The target is protein CEPU-1 from the spider genus Trichonephila, and the sequence used here may be a single domain of it. The site is a patch of strands and neighboring loops, with a hydrophobic center and arginines at its edges. The binder is a helical miniprotein of 89 residues. All structures and outcomes here come from computation, and none has been measured.

Target sequence: MYCKKMEHALKRQQNFQVPFFAETASNLTVAEGRTATLPCVVENLGNYRLAWIHKDRHNLLTLHDQVITRNPRISIHHNNYRSWWLEIKDVKLEDSGHYMCQINTAPMISQTRHLEVVGNV

Starting binder: MSEREKLLDFMDRLARRLEGADSDLSISIQVSAMQILVDDGVEDPDVEEYQEEIEDALEDFQRTGDDEEAARRTEEAERRFERRRRRRQ

Here is the predicted structure of the unmutated complex.
Amino acid sequence: MYCKKMEHALKRQQNFQVPFFAETASNLTVAEGRTATLPCVVENLGNYRLAWIHKDRHNLLTLHDQVITRNPRISIHHNNYRSWWLEIKDVKLEDSGHYMCQINTAPMISQTRHLEVVGNV
Amino acid sequence: MSEREKLLDFMDRLARRLEGADSDLSISIQVSAMQILVDDGVEDPDVEEYQEEIEDALEDFQRTGDDEEAARRTEEAERRFERRRRRRQ
């Protein structure tokens, strides 16, 4: 009985299987000179693409597995297209701000977290 | 100039022309443009035509500040690109 219900749900889900964020966004505080690691965990990514944006500067940083920014301190990583993280090496005070993880669904979905870079004083 | 350099130069120009635009509109245009350029290649003639249409729309936006017109023209450029690509298949 429940196996047939699951099969029916899966067939209907073909039209409704959309990405969603598996974890809530938490803010981060990182000391100047260290590496900031900003996670974004997504289920059902499929053929959709994940982007990282520095919202305060309106700068697209990465699109999927490609680093788009010329900033050499930025890299993008993932594990099986589910757990993603943006790395910012040697963080500087001006790196502080809001970083958005966005998925190109219609309508788009996003998750924003604040990075606070603090000095060693 | 390499394909990656052409891609980044185009995206830098888009970001500059979108200064002052609504944040959500700016992000939407940039993500859509990057996706097309990555998927179909910067040297594809249909992509080049799309790039020209986007640049024209955003040059006008820099002059007018009209976010709704910029959104309309960039969405139409995307639709024209999709129609051109489908006809080749």

The binder's first helix lies against the target loop carrying V67, I68 and R70. Its second helix covers the target's strand residues I53, L60 and L63 and reaches toward R49. Each variant carries several swaps in the binder and is compared with the parent sequence, meaning the best design so far.

The first variant combines L8→M and D39→Q. Binder L8 packs against target I68 and R70, while binder D39 forms a salt bridge with target R49. Set against the parent sequence, the variant is predicted to bind more weakly. No reliable bound structure emerges, so its contacts are unknown. Glutamine cannot supply aspartate's charge and methionine is more flexible than leucine, so either swap could be responsible.

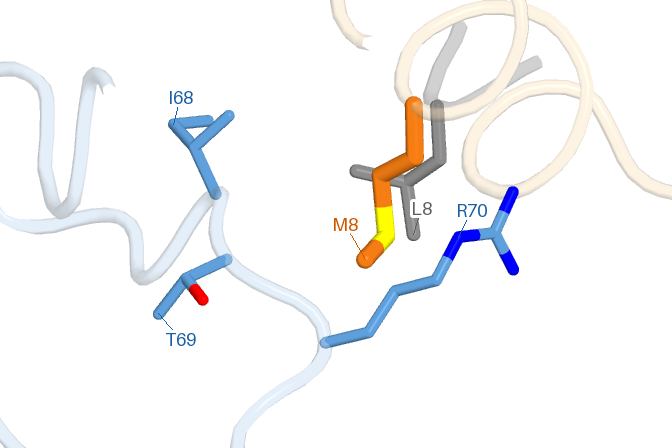
L8→M beside target I68, T69 and R70, with the old side chain gray, the new one orange and target residues blue. Here and below, any dashes link polar atoms that lie close in one sampled model; the discussion ignores those that don't recur across predictions.

Next come V31→I and Q35→E, both in the second helix. V31 rests on target L60, and Q35 only grazes target R49, L63 and N104. Predicted recognition of the target is about equal to that of the parent sequence, which is kept. I31 still rests on L60, E35 packs on L63 and hydrogen bonds to N104, and binder E5 gains a backbone hydrogen bond with target R70. Added contacts need not bring a net gain.

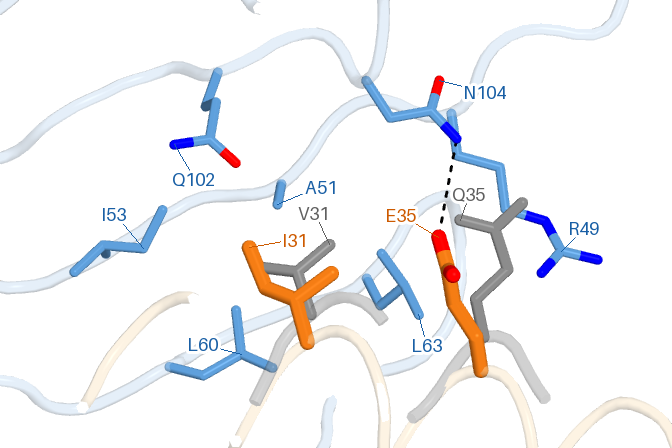
V31→I and Q35→E among target R49, I53, L60, L63 and N104.

The third variant carries S23→P, D39→S and Q51→A. S23 brushes target H58, D39 pairs with target R49, and Q51, in the third helix, has no lasting contact. Under these swaps, predicted binding is worse. The placement of the binder becomes uncertain. Serine is short and neutral, making the loss of the R49 salt bridge a plausible cause, although proline may also disturb the second helix.

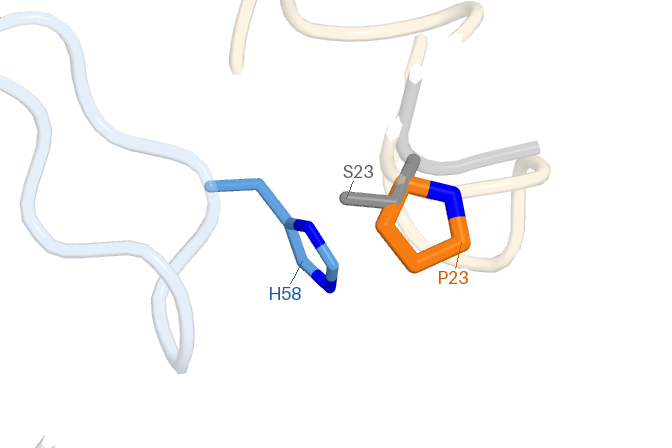
S23→P next to target H58.

L8→A is then paired with D39→S, again changing the residues that meet target I68 and R70 on one side and R49 on the other. The pair likely makes a much looser binder, with no dependable model of the complex. Alanine is probably too small to fill leucine's place against the loop, so packing and charge pairing would be lost together.

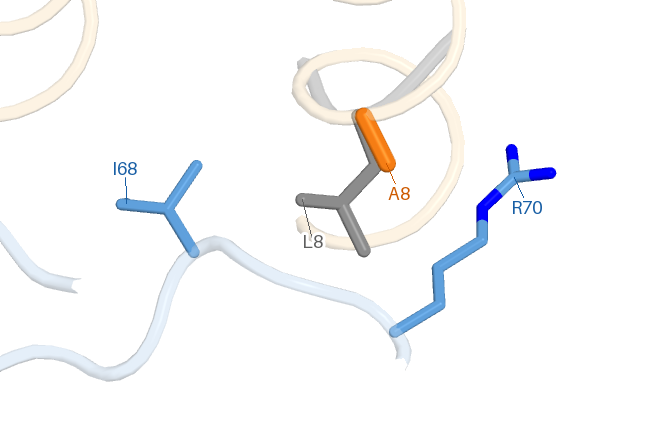
L8→A with target I68 and R70.

Another variant joins R4→D, Q30→Y and M34→K. R4 hydrogen bonds to the backbone of target V67, Q30 lightly touches target H58 and L60, and M34 lies across target L60, L63 and I68. Compared with the parent sequence, it is predicted to bind far more weakly, and it finds no convincing position on the target. Lysine would put a charge into the hydrophobic center, aspartate cannot donate arginine's hydrogen bond, and tyrosine adds bulk. Any of these could contribute.

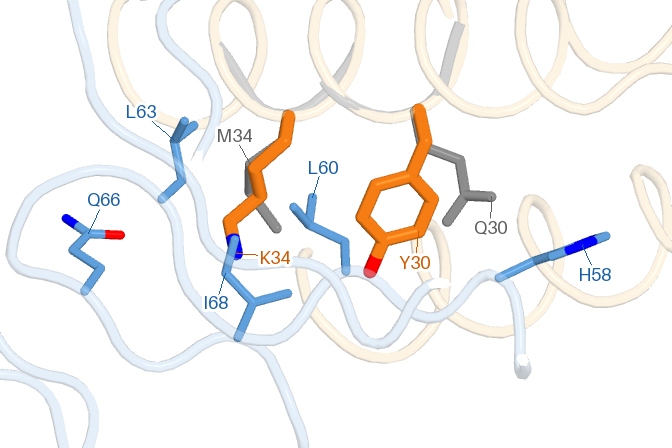
M34→K and Q30→Y, laid onto the parent's pose, near target H58, L60, L63 and I68.

With L8→F and D39→L, hydrophobic side chains replace both the leucine against target I68 and R70 and the aspartate paired with target R49. Computed recognition is much poorer than in the parent sequence, and the bound arrangement is unresolved. Leucine offers R49 no countercharge, and a rigid ring may fit the loop poorly. Every variant so far that removes D39 has lost ground, though always in company with other swaps.

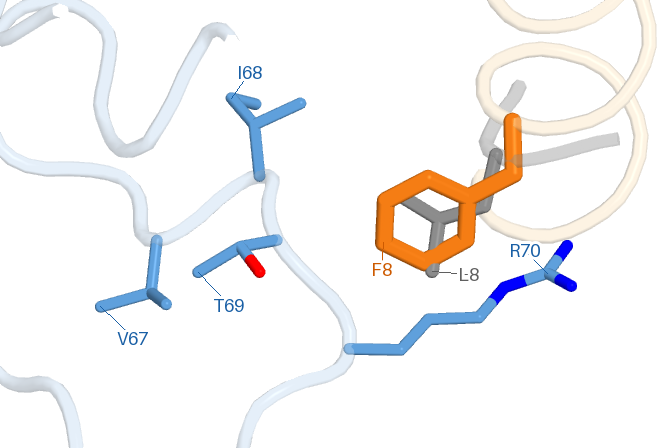
L8→F against target V67, I68, T69 and R70.

The following variant has D9→S, M34→Q and V38→A. D9 forms a salt bridge with target R70, M34 covers target L60, L63 and I68, and V38 packs on target Q66. With these swaps, modelled binding is far worse, and no trustworthy complex is obtained. The likely cost is some mixture of a missing charge, a polar amide in the nonpolar center and reduced packing at its edge.

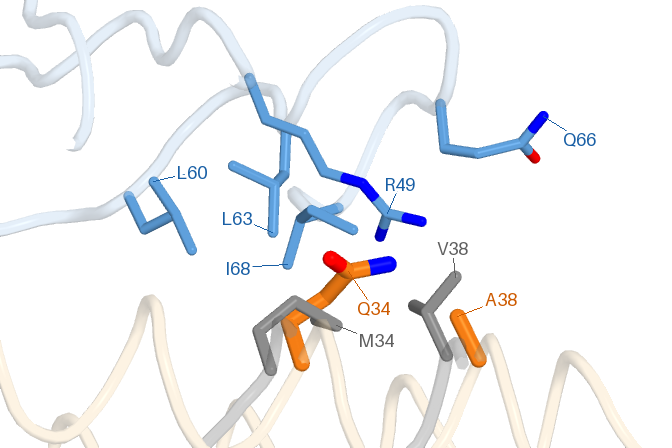
M34→Q and V38→A near target L60, L63, Q66 and I68.

D9→I and I27→Q exchange polar and nonpolar character at separate places. D9 is a partner of target R70, and I27 sits on target I53. Together they are expected to give a much looser binder, whose position cannot be assigned with confidence. Each new residue seems mismatched, since isoleucine cannot pair with arginine's charge and glutamine is a poor cover for a hydrophobic side chain.

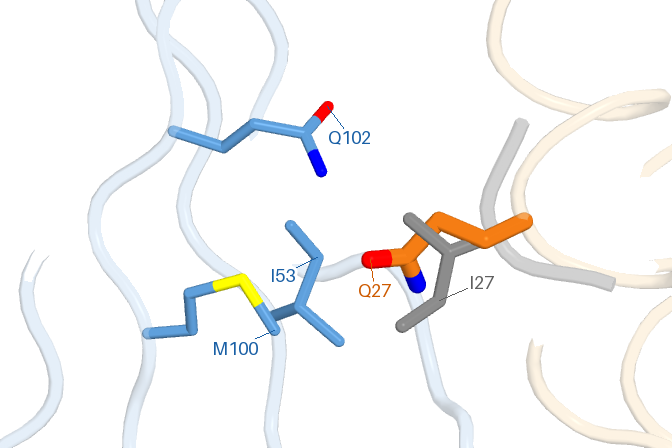
I27→Q, laid onto the parent's pose, near target I53, M100 and Q102.

The next swaps are A15→K, Q30→T and E68→A. Neither A15 in the first helix nor binder E68 in the fourth makes steady contact, and Q30 skims target H58 and L60. Against the parent sequence, this variant is predicted to bind far more tightly, and it becomes the new parent.

K15 hydrogen bonds to target N59 and the backbone of target R57, T30 packs on target L60, and A68 stays out of the interface. Elsewhere, binder M11 settles on target L60 and I68 and binder E5 pairs with target R70, while M34 loses touch with target L63. Lysine's long reach to polar groups beyond alanine's range is an attractive explanation, but no swap is tested alone.

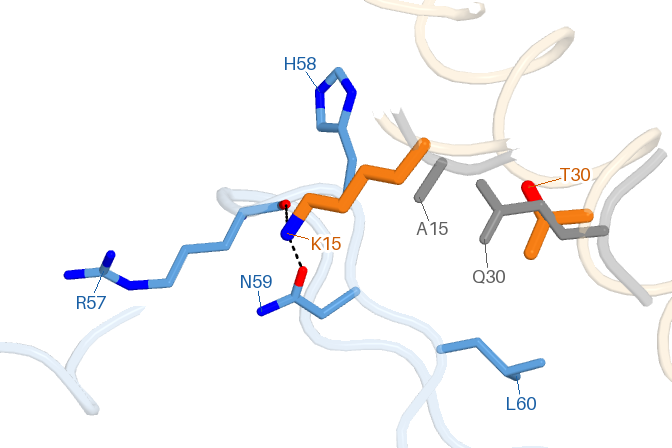
A15→K and Q30→T beside target R57, H58, N59 and L60.

On this new background come I29→L and Q35→L. I29 has no regular contact with the target, while Q35 now packs on target L63. Predicted recognition is far poorer than in the parent sequence, with no credible docked structure. The known contacts do not explain so large a drop. Leucine's shape might be awkward at position 35, or the swap at 29 might alter the binder's own packing.

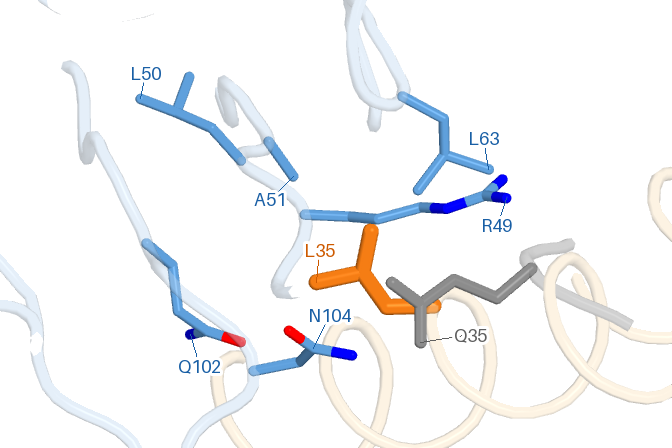
Q35→L among target R49, L63, Q102 and N104.

M11→H is combined with E75→D. M11 lies on target L60 and I68, and E75, in the fourth helix, makes no steady contact. Under these swaps, predicted binding is better, and both pass into the parent sequence. H11 keeps the packing and adds a hydrogen bond to the backbone of target I68, while D75 remains uninvolved. Histidine may suit this spot because its ring offers both a flat packing face and polar nitrogens, though an indirect effect of D75 is possible.

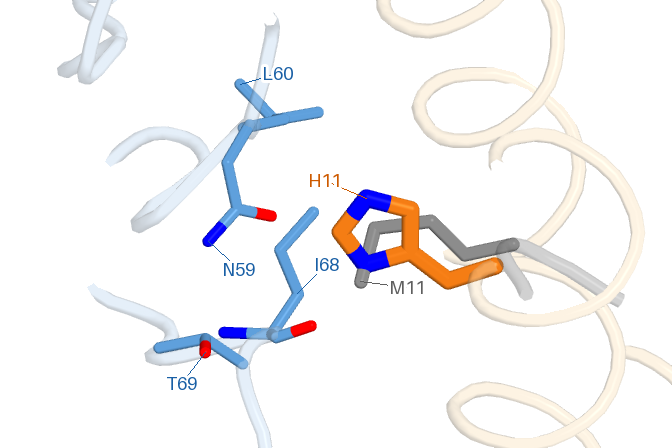
M11→H near target N59, L60, I68 and T69.

Then come M34→Y and V38→E. M34 packs on target L60 and I68, and V38 is now only in glancing contact with target L63 and Q66. These swaps likely make the binder far looser than the parent sequence, and the model gives no firm placement. Tyrosine may be too large and rigid for methionine's space, while glutamate would bring a charge close to L63.

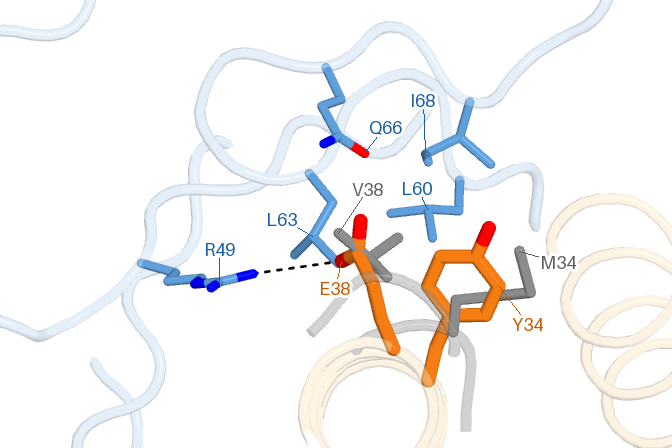
M34→Y and V38→E near target L60, L63, Q66 and I68.

D22→K is tried with T30→Q, which restores the starting residue. D22 is in a loop with no stable target contact, and T30 packs on target L60. Relative to the parent sequence, the variant is predicted to bind more tightly, and it takes over as parent.

Q30 packs on L60 and hydrogen bonds to the backbone of target H58 and L60, while K22 makes no steady contact. Binder D12 adds packing on target R70. Meanwhile H11 loses its hydrogen bond, L8 leaves target T69 and I27 leaves target M100. Glutamine's longer reach to the strand backbone may explain the gain, although the charge reversal at 22 could matter too. The result also suggests that threonine was not essential to the earlier improvement.

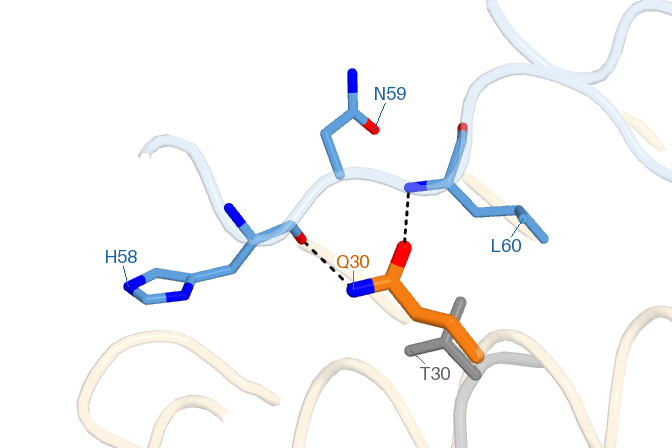
T30→Q alongside target H58, N59 and L60.

A further variant contains K15→Q, S23→P and I27→A. K15 hydrogen bonds to target N59, S23 packs on target H58, and I27 on target I53. Computed recognition is poorer than in the parent sequence. Q15 packs on N59 and hydrogen bonds to the backbone of target R57, and P23 still meets H58, but A27 no longer holds any contact. Uncovering I53 is a likely cost, possibly along with losing lysine's charge and its bond to N59.

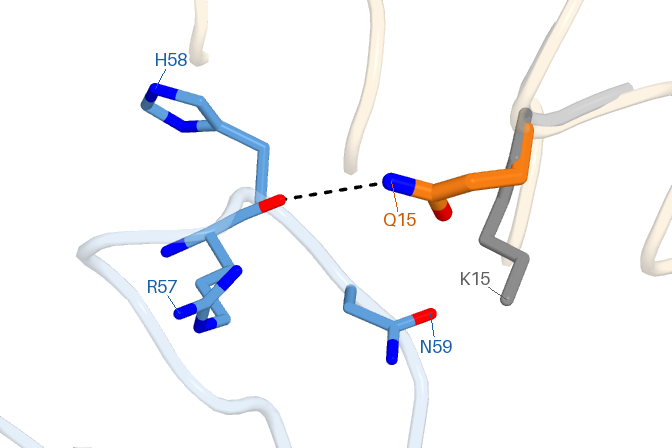
K15→Q beside target R57, H58 and N59.

L7→W and L8→W put large rings side by side in the first helix. L7 scarcely reaches target I68, whereas L8 packs on target I68 and R70. With this pair, predicted binding is worse. W7 packs on target Q66, to which binder R4 now hydrogen bonds. W8 hydrogen bonds to the backbone of target T69 and still touches R70, but it gives up I68, and D12 stops packing on R70. The new contacts apparently fail to repay the loss of leucine's fit.

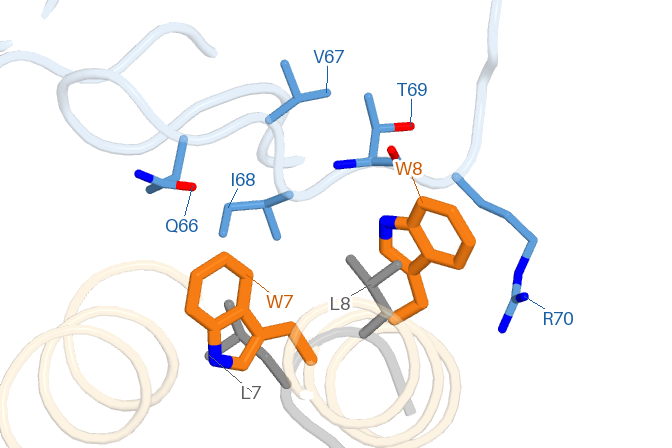
L8→W and L7→W along the target loop from Q66 to R70.

V31→I returns, this time with Q35→I. V31 is in light contact with target L60, L63 and Q102, and Q35 packs on target R49 and L63. The swaps likely make the binder neither tighter nor looser, so the parent sequence stands. I31 packs on target I53, and I35 keeps glutamine's partners while adding target N104. Since position 35 accepts both glutamate and isoleucine alongside I31, hydrophobicity alone is unlikely to explain the result with I29→L and Q35→L.

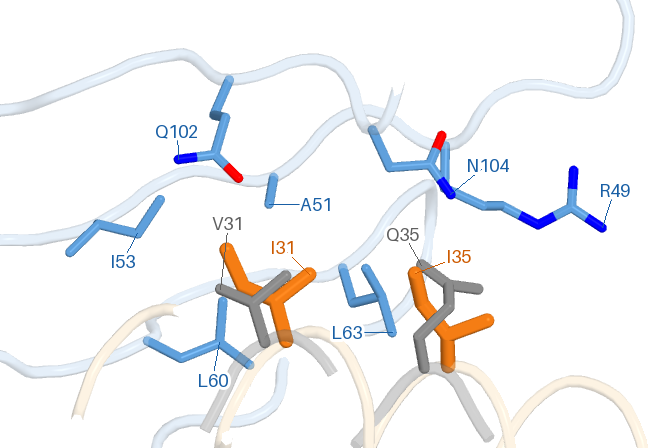
V31→I and Q35→I among target R49, I53, L63 and N104.

Another variant combines L8→M, I27→V and M34→Q. L8 meets target I68 and R70, I27 meets target I53, and M34 meets target L60 and I68. Measured against the parent sequence's prediction, this one is expected to bind far more weakly. M8 keeps R70 but loses I68, V27 touches I53 and target H58, and Q34 retains methionine's partners. Binder H11 gains hydrogen bonds to target N59 and the L60 backbone, while D12 loses its packing on R70. Poorer cover of I68 and a polar amide against the hydrophobic center probably outweigh those gains.

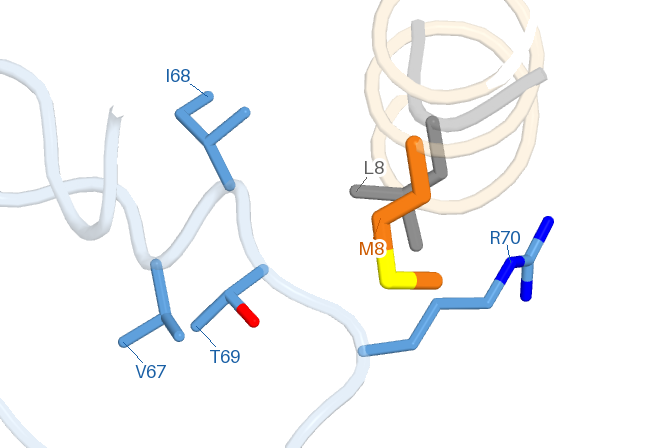
L8→M beside target V67, I68, T69 and R70.

The best design overall is therefore the variant made with D22→K and T30→Q. It differs from the start by M11→H, A15→K, D22→K, E68→A and E75→D, has a confidently modelled interface, and is predicted to bind far better.

Final binder: MSEREKLLDFHDRLKRRLEGAKSDLSISIQVSAMQILVDDGVEDPDVEEYQEEIEDALEDFQRTGDDAEAARRTDEAERRFERRRRRRQ

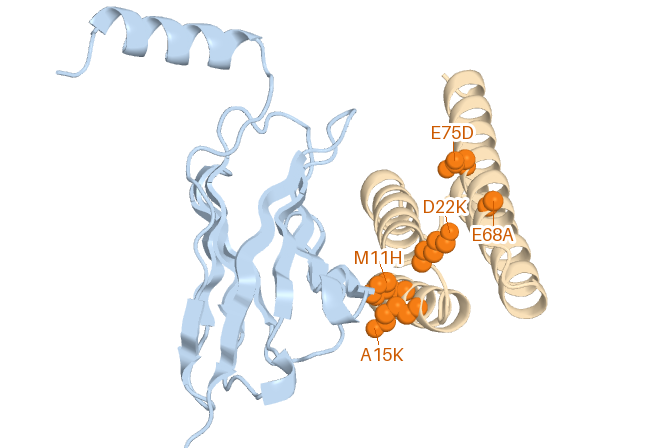
The whole final complex, with the target pale blue, the binder pale orange and the side chains that differ from the start as orange spheres.

The predictions favor a binder that covers the target's hydrophobic I53, L60 and I68 with well-fitted side chains: isoleucine at binder position 27, methionine at 34 and leucine at 8, with histidine at 11 alongside. Around this center they favor acidic residues facing the target's arginines, D9 and D12 toward R70 and D39 toward R49. They also favor long hydrogen-bond donors, with binder K15 reaching target N59, Q30 the backbone of target H58 and L60, and R4 the backbone of target V67. Binder positions 31 and 35 allow some latitude.

The changes to avoid are removing the charge at binder position 9 or 39, shrinking position 27 or making it polar, putting polar or bulky residues at 34, and replacing the leucine at 8, even with a larger hydrophobic residue. Because the swaps always come in groups, these preferences are inferred from recurring patterns in the predictions.